Designing a nanobody against an Actinomycetes cupin domain-containing protein

The target, a cupin domain-containing protein from Actinomycetes (possibly a single domain of it): MAEPRLFLTEPAICLSAAGGVQIATPPRLNLIVGTQLMAVKLVLPAGFDHPWHNHPEHESMGVVVRGRVRMRIGDDDDIELGPGDVWHHPVGVYHSTHAPEEAWVVEMHSPLRPDLVGLQNKE

The starting nanobody: EVQLVESGGGLVQAGGSLRLSCAASGFTFSNKVMTWYRQAPGKEREWVAAITSEGITLYADSVKGRFTISRDNSKNTVYLQMNSLKPEDTAVYYCNVVIRDSSGEVTEYWGQGTQVTVSS

The predicted pose of the binder on its target:
Amino acid sequence: MAEPRLFLTEPAICLSAAGGVQIATPPRLNLIVGTQLMAVKLVLPAGFDHPWHNHPEHESMGVVVRGRVRMRIGDDDDIELGPGDVWHHPVGVYHSTHAPEEAWVVEMHSPLRPDLVGLQNKE
Amino acid sequence: EVQLVESGGGLVQAGGSLRLSCAASGFTFSNKVMTWYRQAPGKEREWVAAITSEGITLYADSVKGRFTISRDNSKNTVYLQMNSLKPEDTAVYYCNVVIRDSSGEVTEYWGQGTQVTVSS
Repeated sequence: MAEPRLFLTEPAICLSAAGGVQIATPPRLNLIVGTQLMAVKLVLPAGFDHPWHNHPEHESMGVVVRGRVRMRIGDDDDIELGPGDVWHHPVGVYHSTHAPEEAWVVEMHSPLRPDLVGLQNKE
Repeated sequence: EVQLVESGGGLVQAGGSLRLSCAASGFTFSNKVMTWYRQAPGKEREWVAAITSEGITLYADSVKGRFTISRDNSKNTVYLQMNSLKPEDTAVYYCNVVIRDSSGEVTEYWGQGTQVTVSS
């Protein structure tokens, strides 16, 4: 009997460091890792700020579940996203995300994020 | 205690090959994702390759087709076969495992690193 992978029922991971780099406004996350893609639920604390960066080998799409986020993607103007709004971070395109208040988002990544895939390791 | 011990680094000419090993102890190895990182002088540490417990392999674009990650669960060892080496591959190579506890708290474990130097 196949067991369904339940999204977000496990205790959330507090991501205070990744790849040896400390994260100043740590999000809390849950993840599901498939073969070709992965899904991440993120709880972004109030004041969350992920500065201008890109992922040269990966793309992502996401949806706001709760709250609002402000994004800049490539050369576009800043955009505010609320519940139900969807974004796309294309491979290699610089972007930034800010959450003035707590926000919940789900983001899907492809290919698998190697910096996140190890977070499925349990004691 | 968790320990990761890298070996196999050295000096090699461009186009050559090296095989790195990481012997792991202090945790259940067979069900963990294992990862290699590297750090060149004056640069930030960067991800290189990962292997899941199911054998799915992931590679940075800069090493795809040249490097192969593998594991031997009977020896608690992860390997990095590095072929067609370039001077840009010169770095300290680190073995890494990330483990979370039942409360969701994460600990990153790192080896001491092994130096790889590729001469032109």

The site consists mainly of the target loop E10 to V21 and the partly helical stretch from L112 to the terminal E123, with target R28 and E57 also taking part. The binder's CDR3 spans the loop and the tail, CDR1 meets target G118 and Q120 to K122, and binder W47 and L58 rest against target P114. Residues are numbered sequentially along each chain, without an antibody numbering scheme.

Every structure and effect on binding described here comes from computation rather than experiment. Each trial mutates the parent sequence, meaning the best design so far, and is compared with it.

1. Problem: Binder K32, in CDR1, lies against target N121 and hydrogen-bonds to the K122 backbone. Binder T52, in CDR2, has no stable contact, and G104, in CDR3, grazes target A12, I13 and C14. What does K32Q/T52Y/G104W do? Solution: Predicted binding is greatly reduced, and the parent sequence stays. The variant cannot be placed reliably on the target. Losing the lysine or adding either large ring could be responsible.

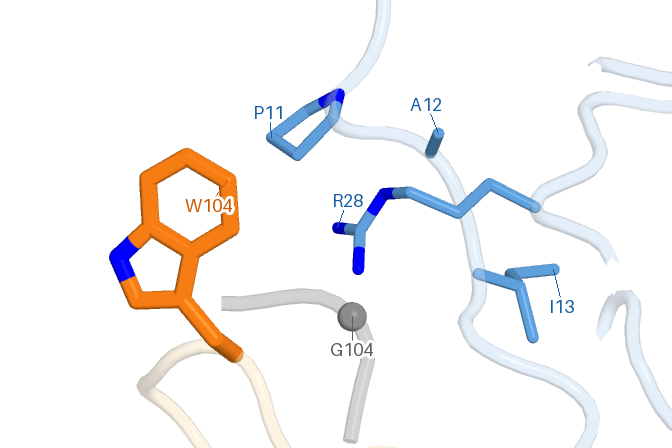
G104W laid onto the parent's pose near target P11, A12, I13 and R28, with the old side chain gray, the new one orange and target residues blue. These views use one predicted model apiece and draw its polar contacts as dashes; the text goes by what most predictions agree on, which may be fewer bonds.

2. Problem: What if G104F alone replaces the binder glycine that skims target A12 to C14? Solution: Predicted affinity decreases, and the mutation is dropped. Again no dependable binding mode emerges. An aromatic ring may be too bulky beside this target loop, or CDR3 may need glycine's backbone freedom.

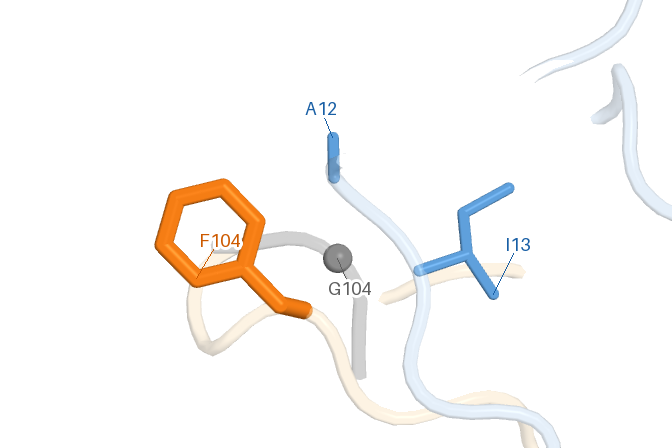
G104F beside target A12 and I13.

3. Problem: Binder S103, in CDR3, only brushes target P11 and A12. How does a negative charge, S103D, fare? Solution: Predicted binding is essentially unchanged, so serine stays. Aspartate makes marginal contact with target P11, A12 and R28 but forms no salt bridge. Binder R100 loses its hydrogen bond to the target L119 backbone, apparently at little cost.

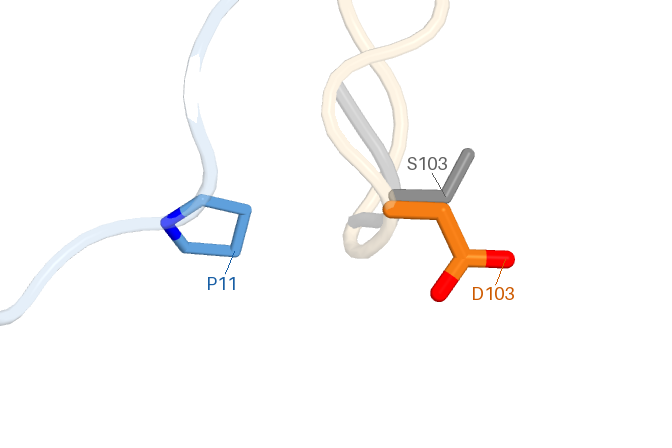
S103D beside target P11.

4. Problem: S103Y puts an aromatic ring on the same binder position, at the fringe of target P11 and A12. What follows? Solution: The mutation is predicted to be tolerated, but brings no gain and is not kept. Tyrosine touches those residues as faintly as serine does, suggesting that the side chain points mostly into solvent.

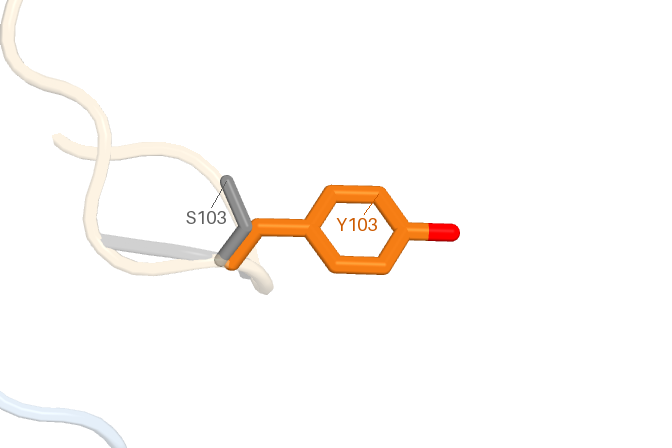
S103Y, with no target residue near enough to draw.

5. Problem: Binder D101, in CDR3, lies against target E123, placing like charges together. What does the charge reversal D101K do? Solution: Predicted affinity stays about the same, and the parent sequence stands. Lysine still contacts E123 without forming a salt bridge, and binder R100 loses its bond to the target L119 backbone. Charge may matter little at a chain end that water can screen.

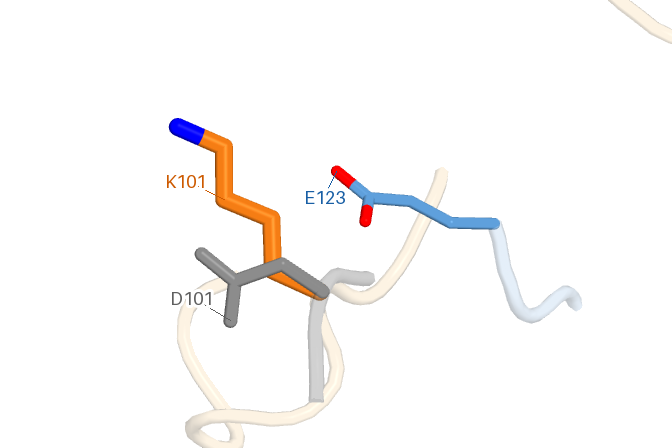
D101K beside target E123.

6. Problem: Binder N31 grazes target N121, binder K32 contacts target N121 and K122, and binder V98, in CDR3, bonds to N121 through its backbone. What is the effect of N31L/K32A/V98D? Solution: The variant is predicted to bind more weakly and is discarded. No trustworthy pose is available to explain why. Removing the lysine's contacts or partly burying an aspartate could hurt, but neither is tested alone.

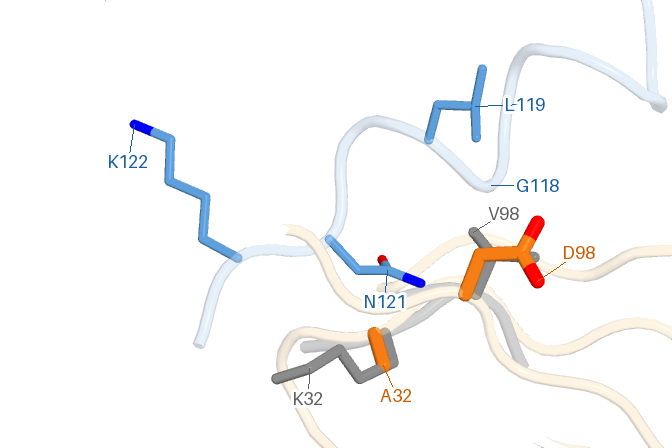
V98D and K32A with target G118, L119, N121 and K122.

7. Problem: S103V places a branched, nonpolar side chain where binder serine lightly meets target P11 and A12. Does it matter? Solution: Predicted binding is about unchanged, and serine is retained. Valine makes the same glancing contacts, which again points to an exposed position.

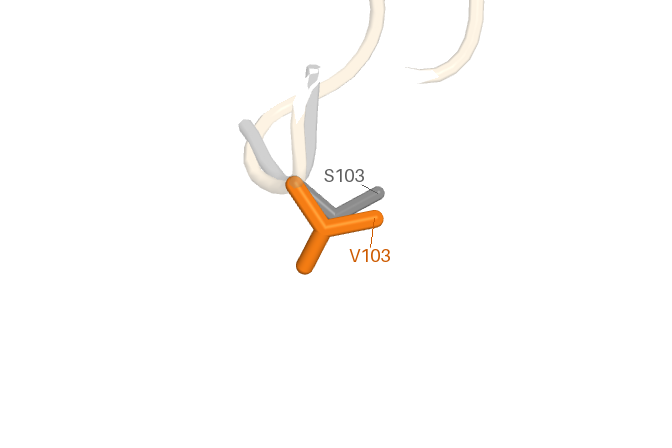
S103V, with no target residue within drawing distance.

8. Problem: Binder L58, in CDR2, rests on target L112 and P114. What happens with the similarly sized but polar L58N? Solution: Predicted affinity decreases, so leucine stays. Asparagine merely grazes L112. Binder R100 loses its salt bridge to target E10 and binder D61 its packing against target E57, although binder V98 and R100 now reach target G118 and T9, respectively. An amide probably covers this nonpolar patch poorly.

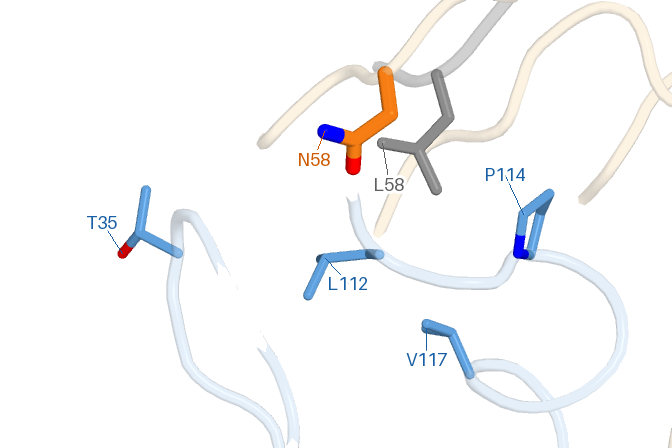
L58N with target T35, L112, P114 and V117.

9. Problem: Binder V106, in CDR3, sits against target I13 and L119. What does the extra carbon of V106I do? Solution: Predicted binding is improved, and V106I enters the parent sequence. Isoleucine contacts target L15 and L119. Binder E105 gains a salt bridge to target R28 and binder W110 reaches target G20, while binder R100 loses its bond to the L119 backbone. The longer side chain probably fills the space between the target leucines better.

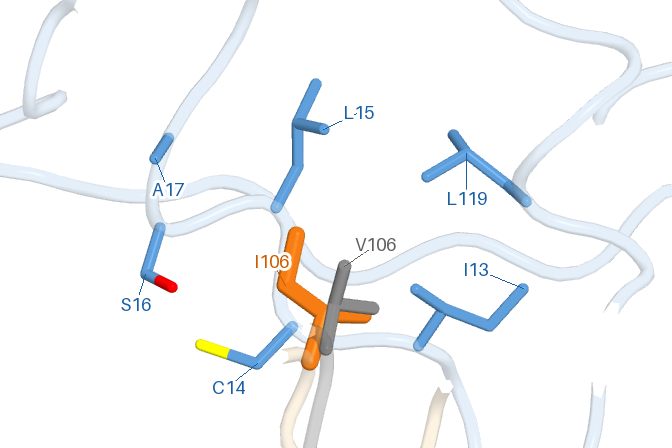
V106I with target I13 to A17 and L119.

10. Problem: D101N removes the binder's negative charge next to target E123 while keeping the side chain's shape. What is the result? Solution: The mutation is predicted to be tolerated without benefit and is not adopted. Asparagine still leans on E123, and the salt bridge from binder E105 to target R28 disappears. As with lysine, relieving the apparent repulsion yields no net gain.

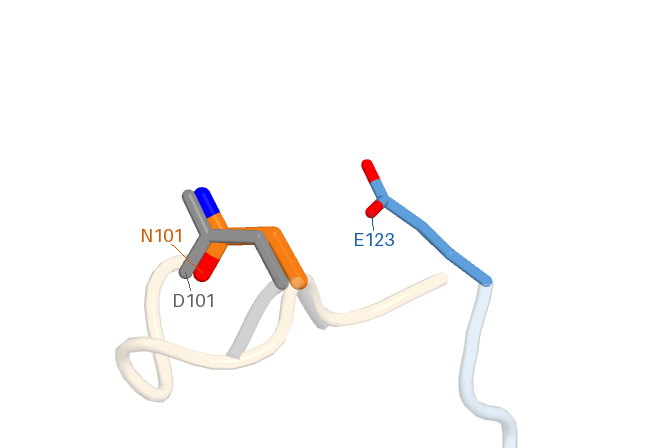
D101N beside target E123.

11. Problem: In the parent sequence, binder S103 skims target P11, A12 and R28, binder G104 shares a backbone hydrogen bond with target C14, and binder I106 contacts target L15 and L119. How does S103K/G104Q/I106V fare? Solution: Predicted binding is reduced, and the set is rejected. Lysine only brushes R28, which loses its salt bridge to binder E105. Glutamine keeps the C14 bond and settles against P11 and A12, while valine holds L119 but not L15. Given trial 9, the return to valine probably explains at least part of the loss.

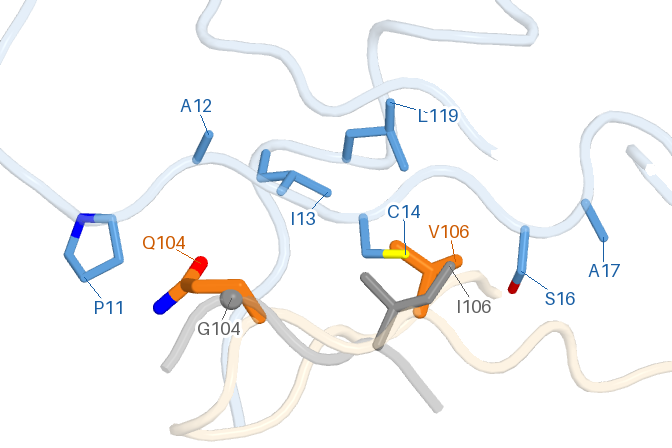
I106V and G104Q with target P11 to C14, S16, A17 and L119.

12. Problem: S103G removes the binder side chain that grazes target P11, A12 and R28. What changes? Solution: Predicted affinity is about level, and the parent sequence stays. Glycine remains in faint contact with P11 and A12. Together with the aspartate, tyrosine and valine results, this suggests that the side chain contributes little.

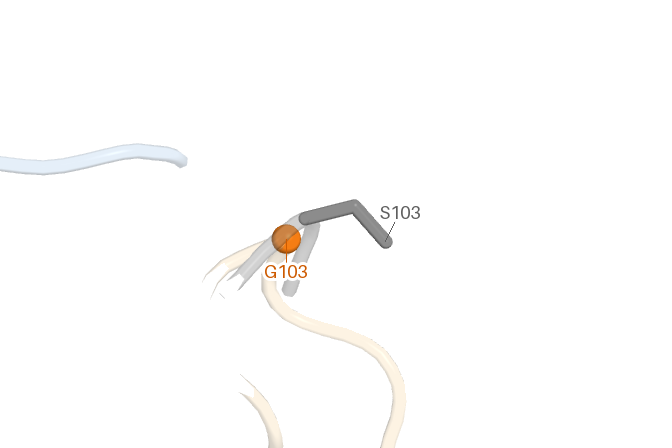
S103G, with no target residue close enough to show.

13. Problem: Binder A50, in CDR2, just reaches target V117. Binder G104 bonds to target C14, and binder I106 lies on target L15 and L119. What does A50D/G104Q/I106V do? Solution: The combination is predicted to be damaging and is dropped. Aspartate presses on target P114, while binder L58 loses its packing on P114 and V117, and binder R100 its salt bridge. Glutamine behaves as in trial 11, and valine gains a backbone bond to target S16 but loses L15. A charge on the nonpolar patch may add to the cost of the valine.

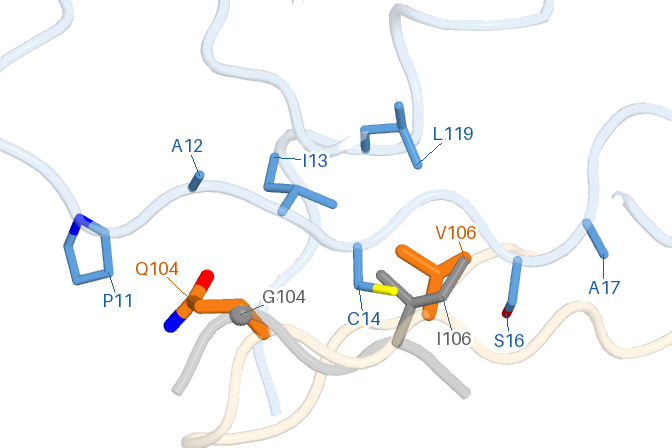
I106V and G104Q near target P11 to C14, S16, A17 and L119.

14. Problem: Binder R100 forms a salt bridge with target E10, lies along I13 and K122, and pairs its backbone with N121 and E123. Binder Y59 grazes target E57, and binder D101 contacts target E123. What about Y59S/R100L/D101S? Solution: Predicted affinity decreases, and none is kept. Leucine preserves the backbone pairing and contacts target I13, L119 and N121, but cannot bridge to E10. The serines scarcely reach the target, and binder E105 loses its salt bridge too. The missing arginine is a plausible cause, though it is not isolated.

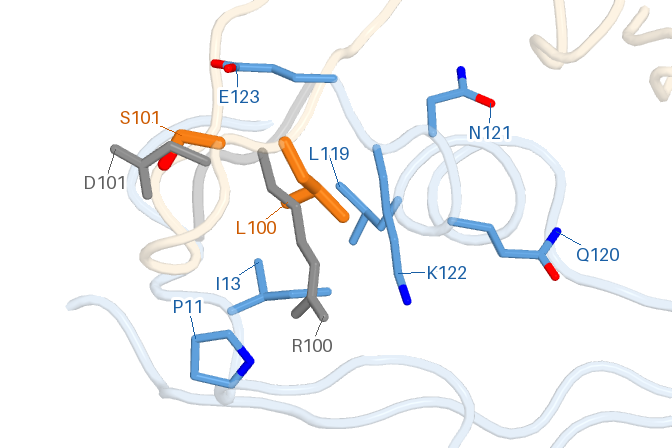
R100L and D101S with target P11, I13 and L119 to E123.

15. Problem: With I106 in place, binder L58 covers target L112, P114 and V117. How does L58N behave in this background? Solution: The variant is again predicted to bind more weakly, so leucine remains. Asparagine keeps only the P114 contact, and binder R100 again loses its bridge to target E10. The repeat supports a preference for a large nonpolar surface here.

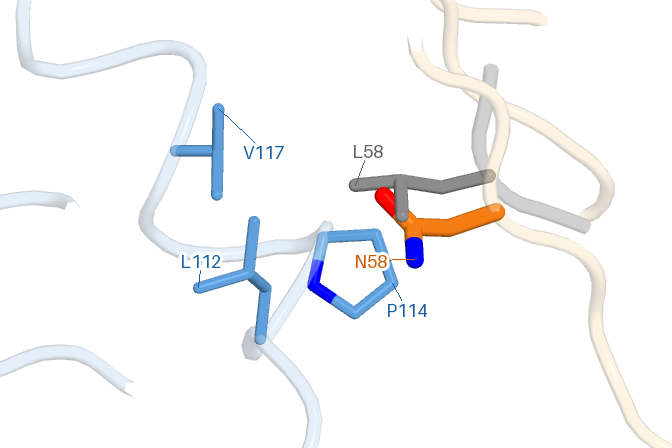
L58N with target L112, P114 and V117.

16. Problem: Binder V33, in CDR1, sits on target V117 and G118. Its backbone bonds to target N121, as does that of binder V98, and binder L58 covers target L112, P114 and V117. What does V33I/L58Y/V98T do? Solution: The combination is predicted to be advantageous, and all three mutations join the parent sequence. Isoleucine adds contact with target Q120, tyrosine covers the same patch as leucine, and threonine keeps the backbone bond. Binder W47 and I99 gain contact with target D115 and K122, respectively, although binder D61 loses its hydrogen bond and E105 its salt bridge. Fuller packing around the helix may be the reason, but no single mutation can be credited.

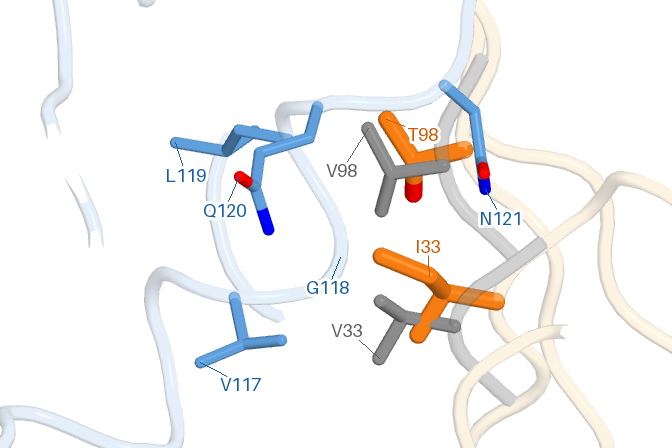
V33I and V98T with target V117 to N121.

17. Problem: Binder T98 and G104 make backbone hydrogen bonds to target N121 and C14, respectively, and binder I106 rests on target L15. What follows from T98I/G104E/I106L? Solution: Predicted affinity decreases sharply, and the parent sequence is retained. Without a reliable pose, contacts cannot explain the loss. Replacing glycine is suspect after trial 2, but added bulk at 98 or altered branching at 106 could also contribute.

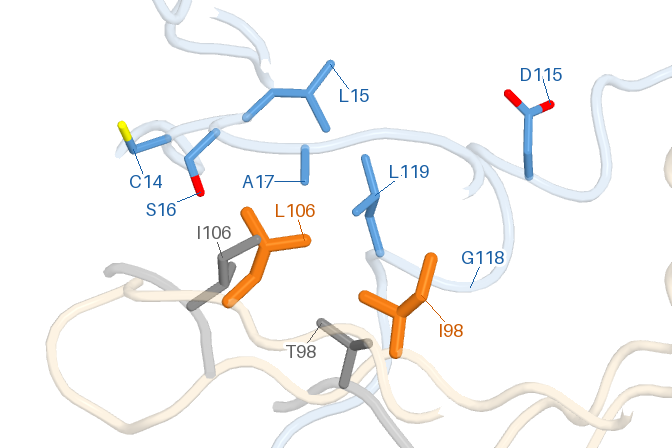
I106L and T98I with target C14 to A17, D115, G118 and L119.

18. Problem: Binder E108, in CDR3, lies against target A17 and A18 and hydrogen-bonds to the backbone of G19 and G20. What does the shorter, neutral E108N do? Solution: Predicted binding is greatly reduced, so glutamate stays. Asparagine makes no lasting contact with the target. Binder W47 and I99 lose their recently gained contacts and R100 its salt bridge, though binder I106 regains target L119. Glutamate's reach and charge probably let it anchor the loop through the backbone NH groups.

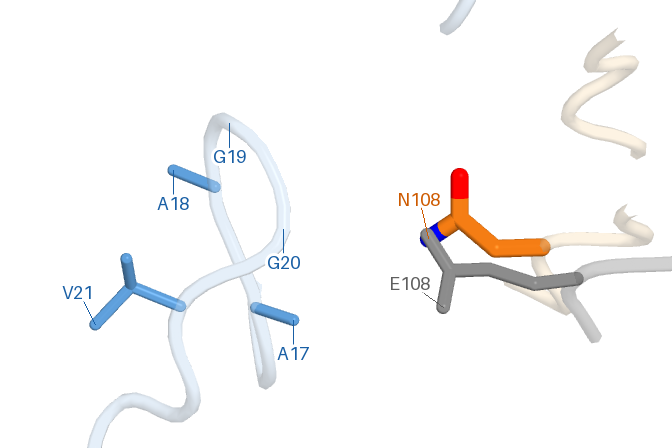
E108N with target A17 to V21.

The best design overall comes from trial 16 and carries V33I/L58Y/V98T/V106I. It is predicted to bind far more tightly than the starting nanobody, with a confidently modelled interface.

Its sequence: EVQLVESGGGLVQAGGSLRLSCAASGFTFSNKIMTWYRQAPGKEREWVAAITSEGITYYADSVKGRFTISRDNSKNTVYLQMNSLKPEDTAVYYCNVTIRDSSGEITEYWGQGTQVTVSS

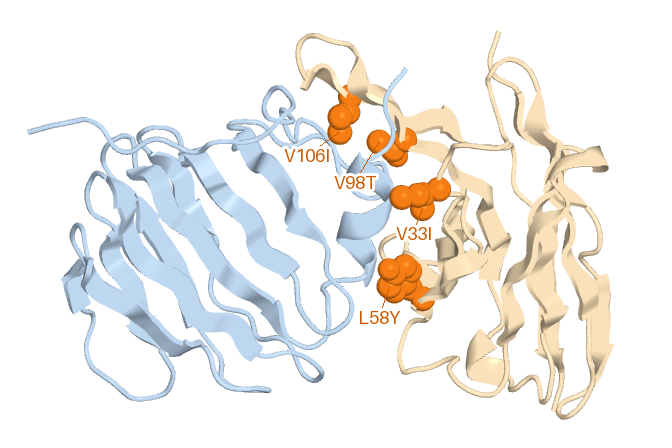
The final complex, with the target pale blue, the binder pale orange and the side chains that differ from the start shown as orange spheres.

The predictions favor a binder that holds both the target's early loop and its terminal helix and tail. On the loop, the clearest preferences are glutamate at binder 108, reaching the backbone of target G19 and G20, and isoleucine over valine at binder 106, against target L15. Binder Y37 and W110 add aromatic packing at target G19. Glycine is the safest choice at binder 104, since every variant replacing it fares worse, although only phenylalanine is tested alone.

Around the helix, the predictions favor generous nonpolar surfaces: binder W47, leucine or tyrosine at 58, and I33, whose benefit is seen only together with Y58 and T98. The tail is held by binder K32 and by backbone bonds from positions 33, 98 and 100, with arginine at 100 also bridging to target E10.

The predictions argue against asparagine at binder 58 or 108 and an aromatic ring at 104, and less certainly against aspartate at 50 or 98. Binder positions 101 and 103 accept varied side chains but offer no predicted gain.